Designing a minibinder against maleylacetoacetate isomerase

The target is maleylacetoacetate isomerase, a zeta-class glutathione S-transferase from Alphaproteobacteria.

Target sequence: MKLYGYWRSSASYRVRIALALKNIDYDYVAVNLLKGEHKAADYLAIHPNGLVPTLVTDEGETIVQSLAIMEYLEDVVPAPAILPASATERAHARAIAATIACEAQPFMNLRMQKFLKEEKSFDDAAMSDWLNRFTGAAMAAAEALARKTAGQYCVGDTPSIADCCLAPQWFGAGRFGVDVSKFTKLAEIYEHCIKHPAFEKAHPKNQPDAVSA

Starting binder sequence: SRLRLGSADGADDAELIAKLREARKALEHGQDEVLKVFSEEELRRFLRLAQRALDEDGGQVDPETRARLREYIEDASESLDNVDDLVSLIYFFG

Folding the sequences together gives this model.
């Protein structure tokens, strides 16, 4: 299977973690978002949605959206699992993942920030207020949810799609200066995640489009 | 597998190399704001040191990695607004 992504893309990072947790080998294809390669005619001809990540299966099926990709991976490679066994715990993992992917990341992504800075003339103070208001509120919600369900990870003691979303979100919050000082449960979970070999393998610094040692 | 920045020939280069090492630690946690501690002159001096280290490499870096390093140094030299190129170079050299 083939993954189209970008090394510092939060959503691409989620899928890399899921693939690493499942020990799935894949061909990585870099799409440089800062150079606009996702908007280039040759990329749009292959991937008309112009988005990363995109998974292309061995059968040639194109799957978009990191949450959908991770659910697909769970269905086709059920072990090691990235969803809990019980219906209630699965619902909690999905709720945390969706809070991050649908409510936090869209307000801080490259496309949103570029529009606000370049077309709406946001200065640093306005951008900080925007990020802390919207991304910060969603992370506070994820904090509250995780406090009810966490063990070593977001739900219990095994990593799930929630952790696949959390670690990239925490990294992105650091990138863009979102105040995370009050999210102490998420911080504990993040510190545990980054010790896991799969999370290390998926780290942006270890991707081919980063210059790795 | 990493190229090392050359030994500093003055206190300013040694101080810059130490700042880059500390910046790498923060950048591994996504803390891009650490880049604000560098002046434009310091970043351009880093790029010159990185280019010298690449030019003086006796084959320790494979050709694909060498080509990518050269591209990132060129792009960052043209515009320091290419934050991801700088982060990647600091990961490699820092």
């Amino acid at each position: 299977m083939k993954l189209y992504g970008y090394w510092r893309s939060s959503a691409s990072y989620r899928v890399r973690i899921a693939l690493a947790l499942k020990n799935i080998d894949y061909d990585y294809v870099a799409v440089n978002l800062l150079k606009g390669e996702h908007k280039a005619a040759d990329y749009l001809a292959i991937h008309p949605n112009g988005l990363v990540p995109t998974l292309v299966t061995d059968e040639g099926e194109t799957i978009v959206q990191s949450l959908a990709i991770m659910e697909y991976l769970e269905d086709v490679v059920p072990a090691p699992a990235i969803l809990p066994a019980s219906a209630t715990e699965r619902a909690h993992a999905r709720a945390i993942a969706a809070t991050i992917a649908c409510e936090a990341q869209p307000f801080m992504n490259l496309r949103m920030q570029k529009f606000l800075k370049e077309e709406k003339s946001f200065d640093d103070a306005a951008m900080s207020d925007w990020l802390n208001r919207f991304t910060g509120a969603a992370m506070a919600a994820a904090e509250a949810l995780a406090r009810k369900t966490a063990g070593q990870y977001c739900v219990g003691d095994t990593p799930s799609i929630a952790d696949c979303c959390l670690a990239p979100q925490w990294f992105g919050a650091g990138r863009f200066g979102v105040d995370v000082s009050k999210f102490t449960k998420l911080a504990e979970i993040y510190e545990h995640c980054i010790k896991h070999p799969a999370f290390e393998k998926a780290h942006p610094k270890n991707q081919p489009d980063a210059v790795s040692a | 597998s990493r190229l090392r920045l050359g030994s500093a020939d003055g206190a300013d280069d040694a101080e810059l190399i130490a700042k880059l090492r500390e910046a790498r630690k923060a950048l591994e946690h996504g803390q891009d704001e650490v880049l604000k501690v560098f002046s434009e002159e310091e970043l351009r001096r880093f790029l010159r040191l990185a280019q010298r280290a690449l030019d003086e490499d006796g084959g320790q870096v494979d050709p694909e990695t060498r080509a990518r390093l050269r591209e990132y140094i060129e792009d960052a030299s043209e515009s320091l607004d290419n934050v991801d190129d700088l982060v990647s170079l600091i990961y490699f050299f820092g």

Every structure here is computed, and the effect of each replacement is inferred from those predictions rather than measured.

Mutant 1. With F92Y, the binder is predicted to bind the target more tightly than the starting design does. Binder F92, on helix 5, packs against target V211 and S212, and tyrosine keeps these contacts. Its hydroxyl makes no new hydrogen bond to the target, so the contacts leave the gain unexplained, though a more polar ring may suit this loop near the target's C-terminus. This mutant becomes the current lead.

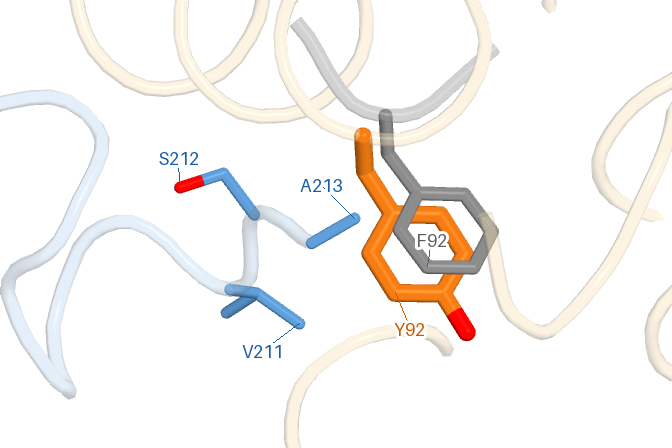
F92Y beside target V211, S212 and A213, with the old side chain in gray, the new one in orange and target residues in blue. Only one of the repeated predictions is pictured each time, with dashes for its possible hydrogen bonds; some don't hold up in repeat predictions, and the text doesn't count them.

Mutant 2. Due to R2L and V83S, the modelled interaction is severely undermined. In the current lead, binder R2 sits in a loop and hydrogen-bonds to the backbone of target S212, while V83, on helix 5, only grazes target R8. The mutant has no reliable placement on the target. Leucine cannot supply arginine's side-chain hydrogen bond, and serine may support the helix less well than valine, but their effects cannot be separated. Neither is kept.

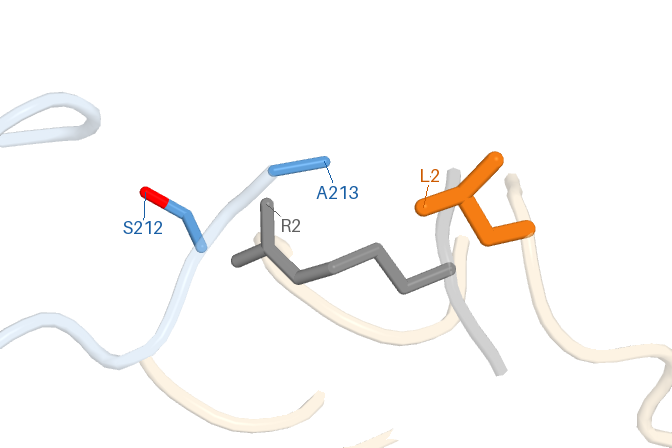
R2L near target S212 and A213, with the mutant laid onto the earlier design's pose.

Mutant 3. The pair L69I and E71L, compared with the current lead, is predicted to reduce affinity for the target sharply. Both positions lie on binder helix 4, where L69 rests against target V211 and E71 forms a salt bridge with target K35. No dependable binding arrangement emerges. Leucine at 71 removes the charge that pairs with the lysine, and isoleucine at 69 brings a branch close to the helix backbone. Either could be responsible, and both are dropped.

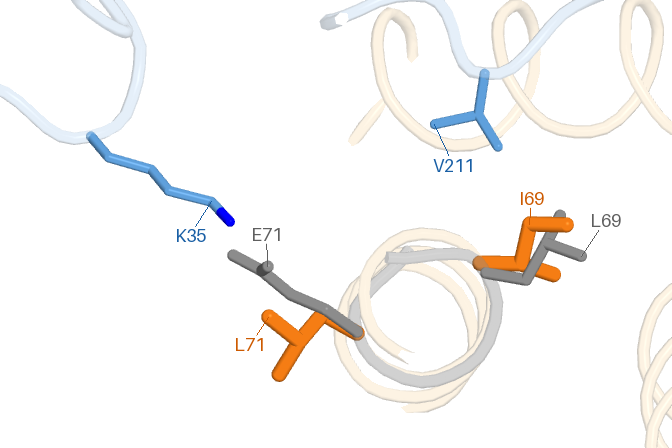
E71L and L69I with target K35 and V211, the mutant superimposed on the earlier design's pose.

Mutant 4. The predicted interaction between the target and the R68I mutant suffers badly. Binder R68, on helix 4, hydrogen-bonds to the backbone of target P208 and packs against V211. Arginine can do both because it has a long hydrocarbon stem and a polar tip. Isoleucine is shorter and has no side-chain donor, which may be why the mutant finds no convincing position on the target. R68 stays.

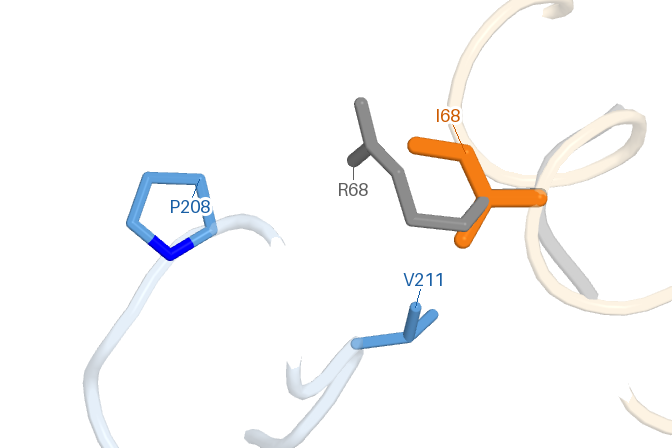
R68I near target P208 and V211, shown in the earlier design's pose.

Mutant 5. Under G30A and D84Y, the interface is expected to become much weaker. Binder G30, in a loop, makes a backbone-to-backbone hydrogen bond with target R175. Binder D84, on helix 5, forms salt bridges with target R8 and R175, hydrogen-bonds to Y6 and packs against R8 and L34. The mutant's placement is uncertain. A bulky, neutral tyrosine seems ill suited to a site flanked by arginines, but alanine may also disturb the loop. The lead is unchanged.

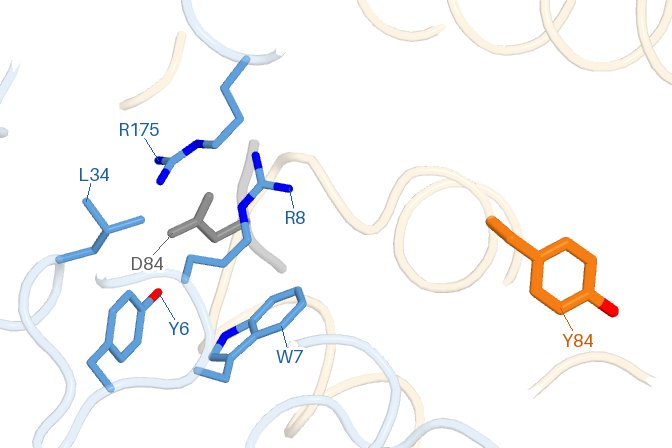
D84Y among target Y6, W7, R8, L34 and R175, with the mutant laid onto the earlier design's pose.

Mutant 6. With L69V, the binder is predicted to bind the target far less tightly. The contact between binder L69 and target V211 is hydrophobic, yet this conservative replacement leaves no trustworthy model of the complex. Valine is shorter than leucine and, like the isoleucine in mutant 3, branches at the beta carbon, which helices tolerate less well. Leucine's shape may therefore matter as much as its hydrophobicity, and it is retained.

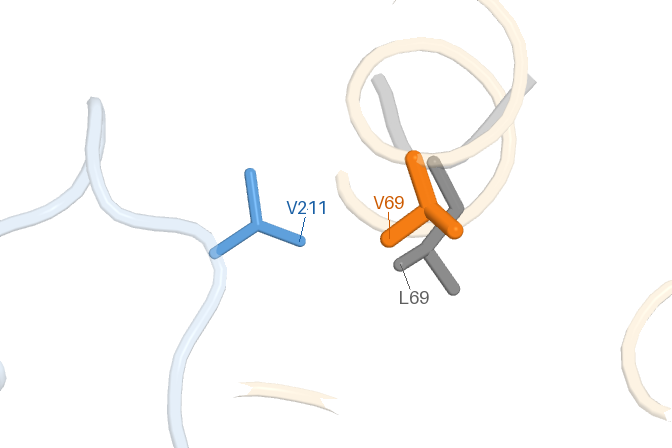
L69V beside target V211, superimposed on the earlier design's pose.

Mutant 7. Due to E28L, the computed interaction is heavily undermined. Binder E28, on helix 1, packs against target K205 and forms a salt bridge with it, while its backbone hydrogen-bonds to target H203. The mutant cannot be placed with confidence. Leucine could in principle keep the backbone bond and some packing, so the missing negative charge is the likeliest cause. The lead keeps E28.

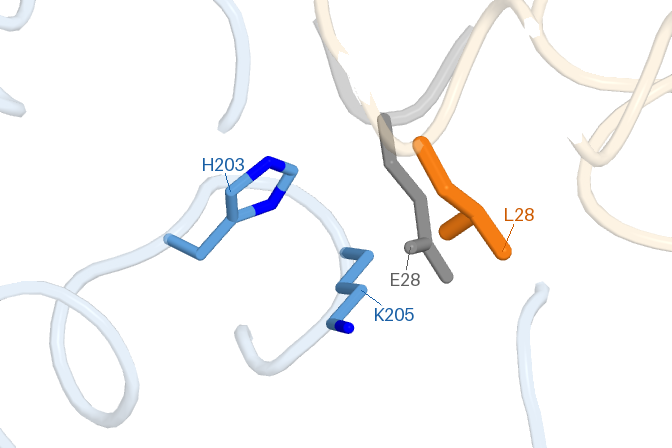
E28L near target H203 and K205.

Mutant 8. G30L, compared with the current lead, is predicted to reduce affinity for the target greatly. Position 30 now changes alone, and again no reliable arrangement is found. Binder G30 holds target R175 through its backbone, so the missing side chain is probably useful: glycine allows close approach and backbone angles that strain most other residues. The replacement is discarded.

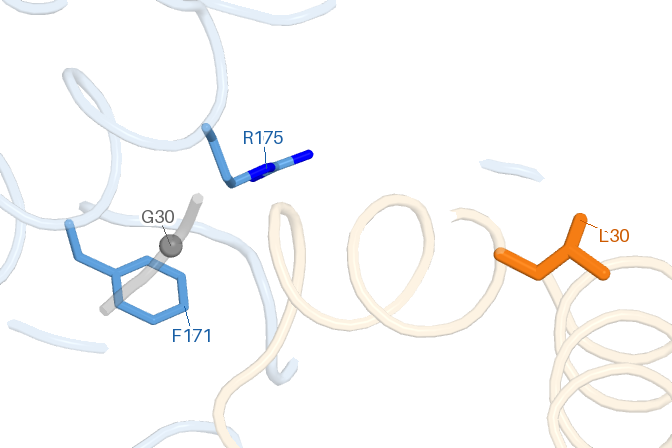
G30L near target F171 and R175, shown in the earlier design's pose.

Mutant 9. The modelled interaction between the target and the N82K mutant suffers greatly. Binder N82, in the loop before helix 5, only brushes target L34, yet the mutant has no well-defined position on the target. So slight a contact does not explain the loss. Lysine may alter the loop, or add unwelcome positive charge near target R8 and K35. N82 remains.

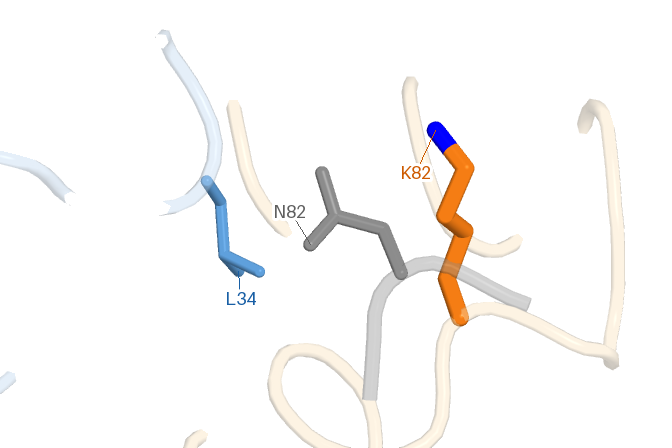
N82K beside target L34.

Mutant 10. Under L27K, the interface is predicted to become far weaker. Binder L27, on helix 1, makes only glancing contact with target F171, and with lysine there the complex is no longer modelled reliably. That contact alone says little about why. Leucine may help pack the binder itself, and lysine would bring a positive charge toward target R8 and R175. L27 is kept.

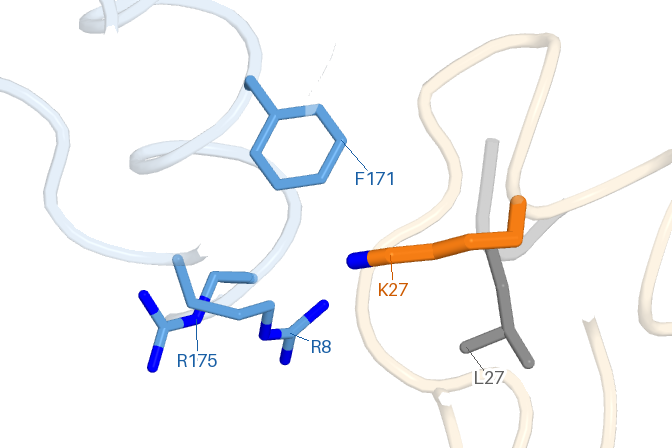
L27K near target R8, F171 and R175, with the mutant laid onto the earlier design's pose.

Mutant 11. With Y72H and S88A, the binder is predicted to bind the target much more tightly. Binder Y72, on helix 4, hydrogen-bonds to the backbone of target D209 and packs against D209 and V211. Histidine gives up that packing but hydrogen-bonds to the backbones of both D209 and A210. On helix 5, alanine keeps serine's contact with target W7 and adds one with A210, which binder R68 now also packs against. The smaller side chains may let this target loop settle closer, although neither replacement can be credited alone. Both join F92Y in the current lead.

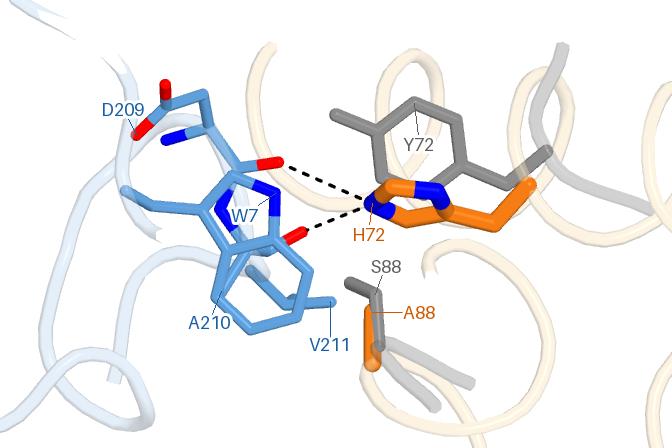
Y72H and S88A with target W7, D209, A210 and V211.

Mutant 12. Due to V87T, the predicted interaction is strongly undermined. Binder V87, on helix 5, packs against target W7 and R8, and threonine still touches both. Elsewhere, however, binder H29 loses the hydrogen bond it makes to target Y190 in the current lead. Threonine has nearly valine's shape, with a hydroxyl in place of a methyl, so the result suggests that this spot favors a nonpolar surface. V87 stays.

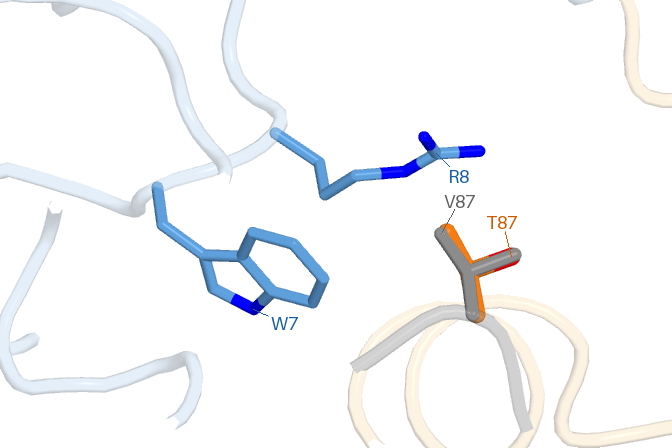
V87T against target W7 and R8.

Mutant 13. G30N, compared with the current lead, is predicted to reduce affinity for the target substantially. Asparagine keeps the backbone bond to target R175, adds hydrogen bonds to R8 and the backbone of F171, and packs against F171 and R175. Meanwhile, neighboring binder H29 loses its bond to target Y190. Extra contacts need not mean a better fit: as with alanine and leucine here, a side chain may crowd or reshape the loop. Glycine is retained.

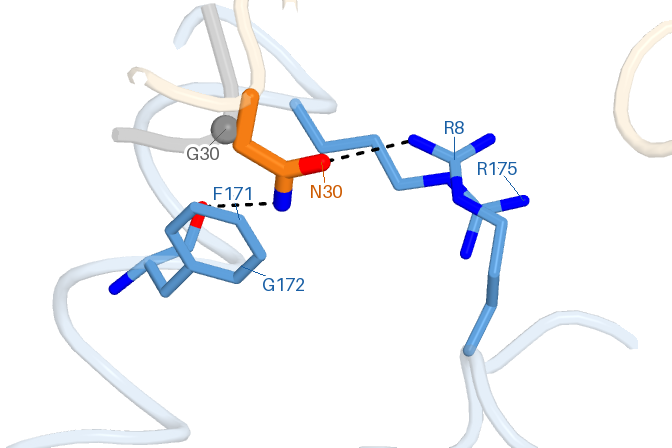
G30N among target R8, F171, G172 and R175.

Mutant 14. The predicted interaction between the target and the D57A mutant is essentially unaffected. Position 57 lies in a binder loop, and neither aspartate nor alanine makes a consistent contact with the target. This charge appears to matter little to the interface, and the replacement is not carried forward.

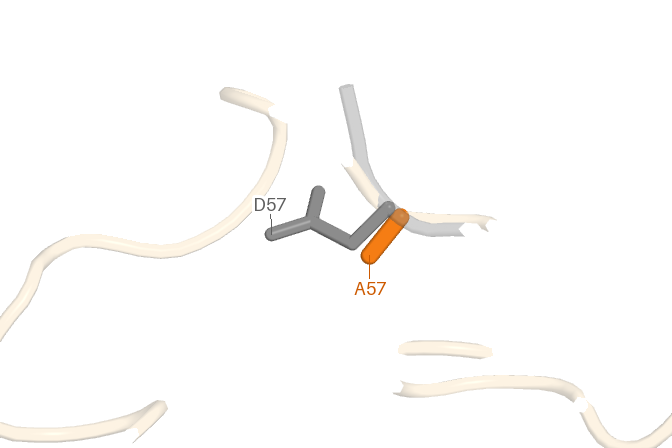
D57A, with no target residue close enough to be drawn.

Mutant 15. Under R68E and D84A, the interface is expected to become much weaker. In the current lead, binder R68 hydrogen-bonds to the backbone of target P208 and lies along D209, A210 and V211. Glutamate cannot donate that bond and may be repelled by D209. Alanine at 84 cannot reproduce the salt bridges to target R8 and R175 or the bond to Y6. No credible placement results, and the individual effects are unknown. Both replacements are dropped.

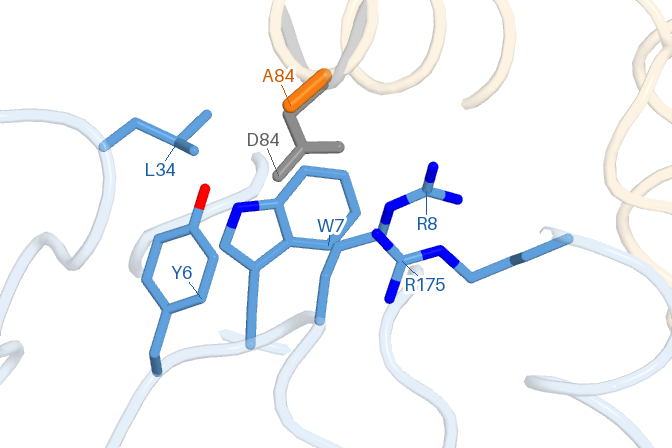
D84A among target Y6, W7, R8, L34 and R175, superimposed on the earlier design's pose.

Mutant 16. With D32W and V87H, the binder is predicted to bind the target far less tightly. Binder D32, on helix 2, forms salt bridges with target R8 and R175, and V87 rests against W7 and R8. The mutant's position is unresolved. Tryptophan trades a complementary charge for bulk, while histidine, like threonine earlier, puts polar atoms where valine packed. Either could account for the loss, and neither is kept.

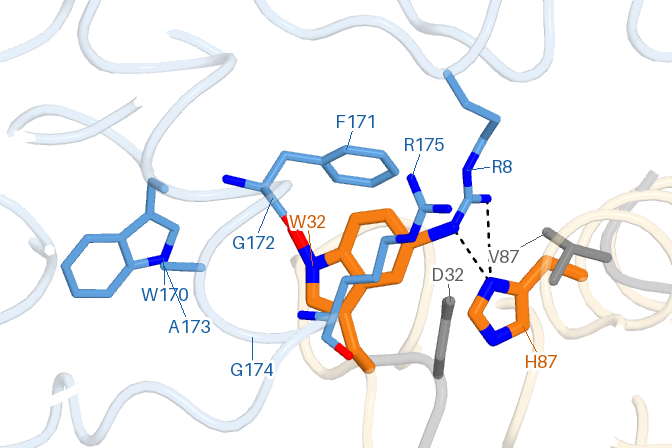
D32W and V87H near target R8, W170, F171 and R175.

Mutant 17. Due to D85A, the modelled interaction is reinforced. Binder position 85, on helix 5, has no steady contact with the target before or after, so contacts do not explain the gain. Alanine favors helices more than aspartate does and may steady the segment that presents D84, V87 and A88. This mutant becomes the current lead.

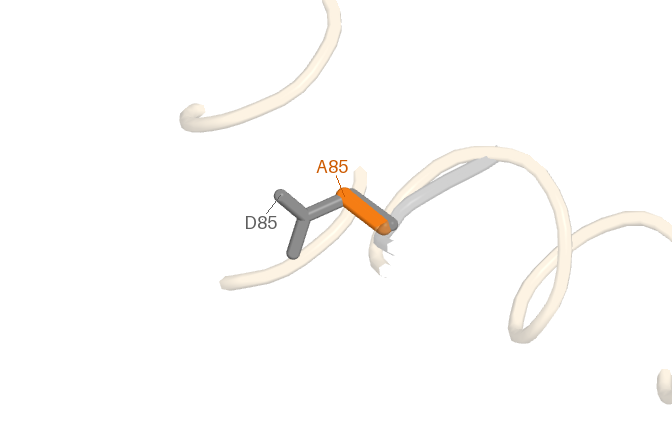
D85A, with no target residue near enough to be shown.

The best design overall is mutant 17, which carries Y72H, D85A, S88A and F92Y. It is predicted to bind much more tightly than the starting design, with a confidently modelled interface.

Final binder sequence: SRLRLGSADGADDAELIAKLREARKALEHGQDEVLKVFSEEELRRFLRLAQRALDEDGGQVDPETRARLREHIEDASESLDNVDALVALIYYFG

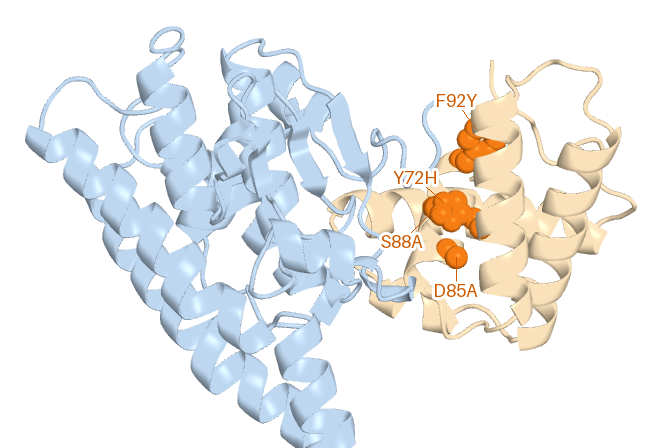
The whole final complex, with the target in pale blue, the binder in pale orange and the side chains that differ from the start as orange spheres.

The predictions favor a binder that meets this target's positive residues with acidic side chains: D32 and D84 for target R8 and R175, E28 for K205, and E71 and D75 for K35. Only E28 is changed in isolation, so the case for the others rests on their contacts and, except for D75, on paired replacements.

Along the target loop from P208 to S212, the models favor hydrogen bonds to the backbone from binder R68 and H72, with L69 and Y92 packed against V211. At target W7 they favor small nonpolar side chains at binder 87 and 88, alongside the ring of Y91, although A88 is tested only together with H72. Position 30 does best as glycine, with its backbone bonded to target R175 and neighboring H29 bonded to Y190. Alanine is preferred to aspartate at 85, despite making no steady contact.

The predictions argue against removing the paired charges, adding a side chain at binder 30, placing polar residues at 87, using beta-branched residues at 68 or 69, and introducing lysine at 27 or 82.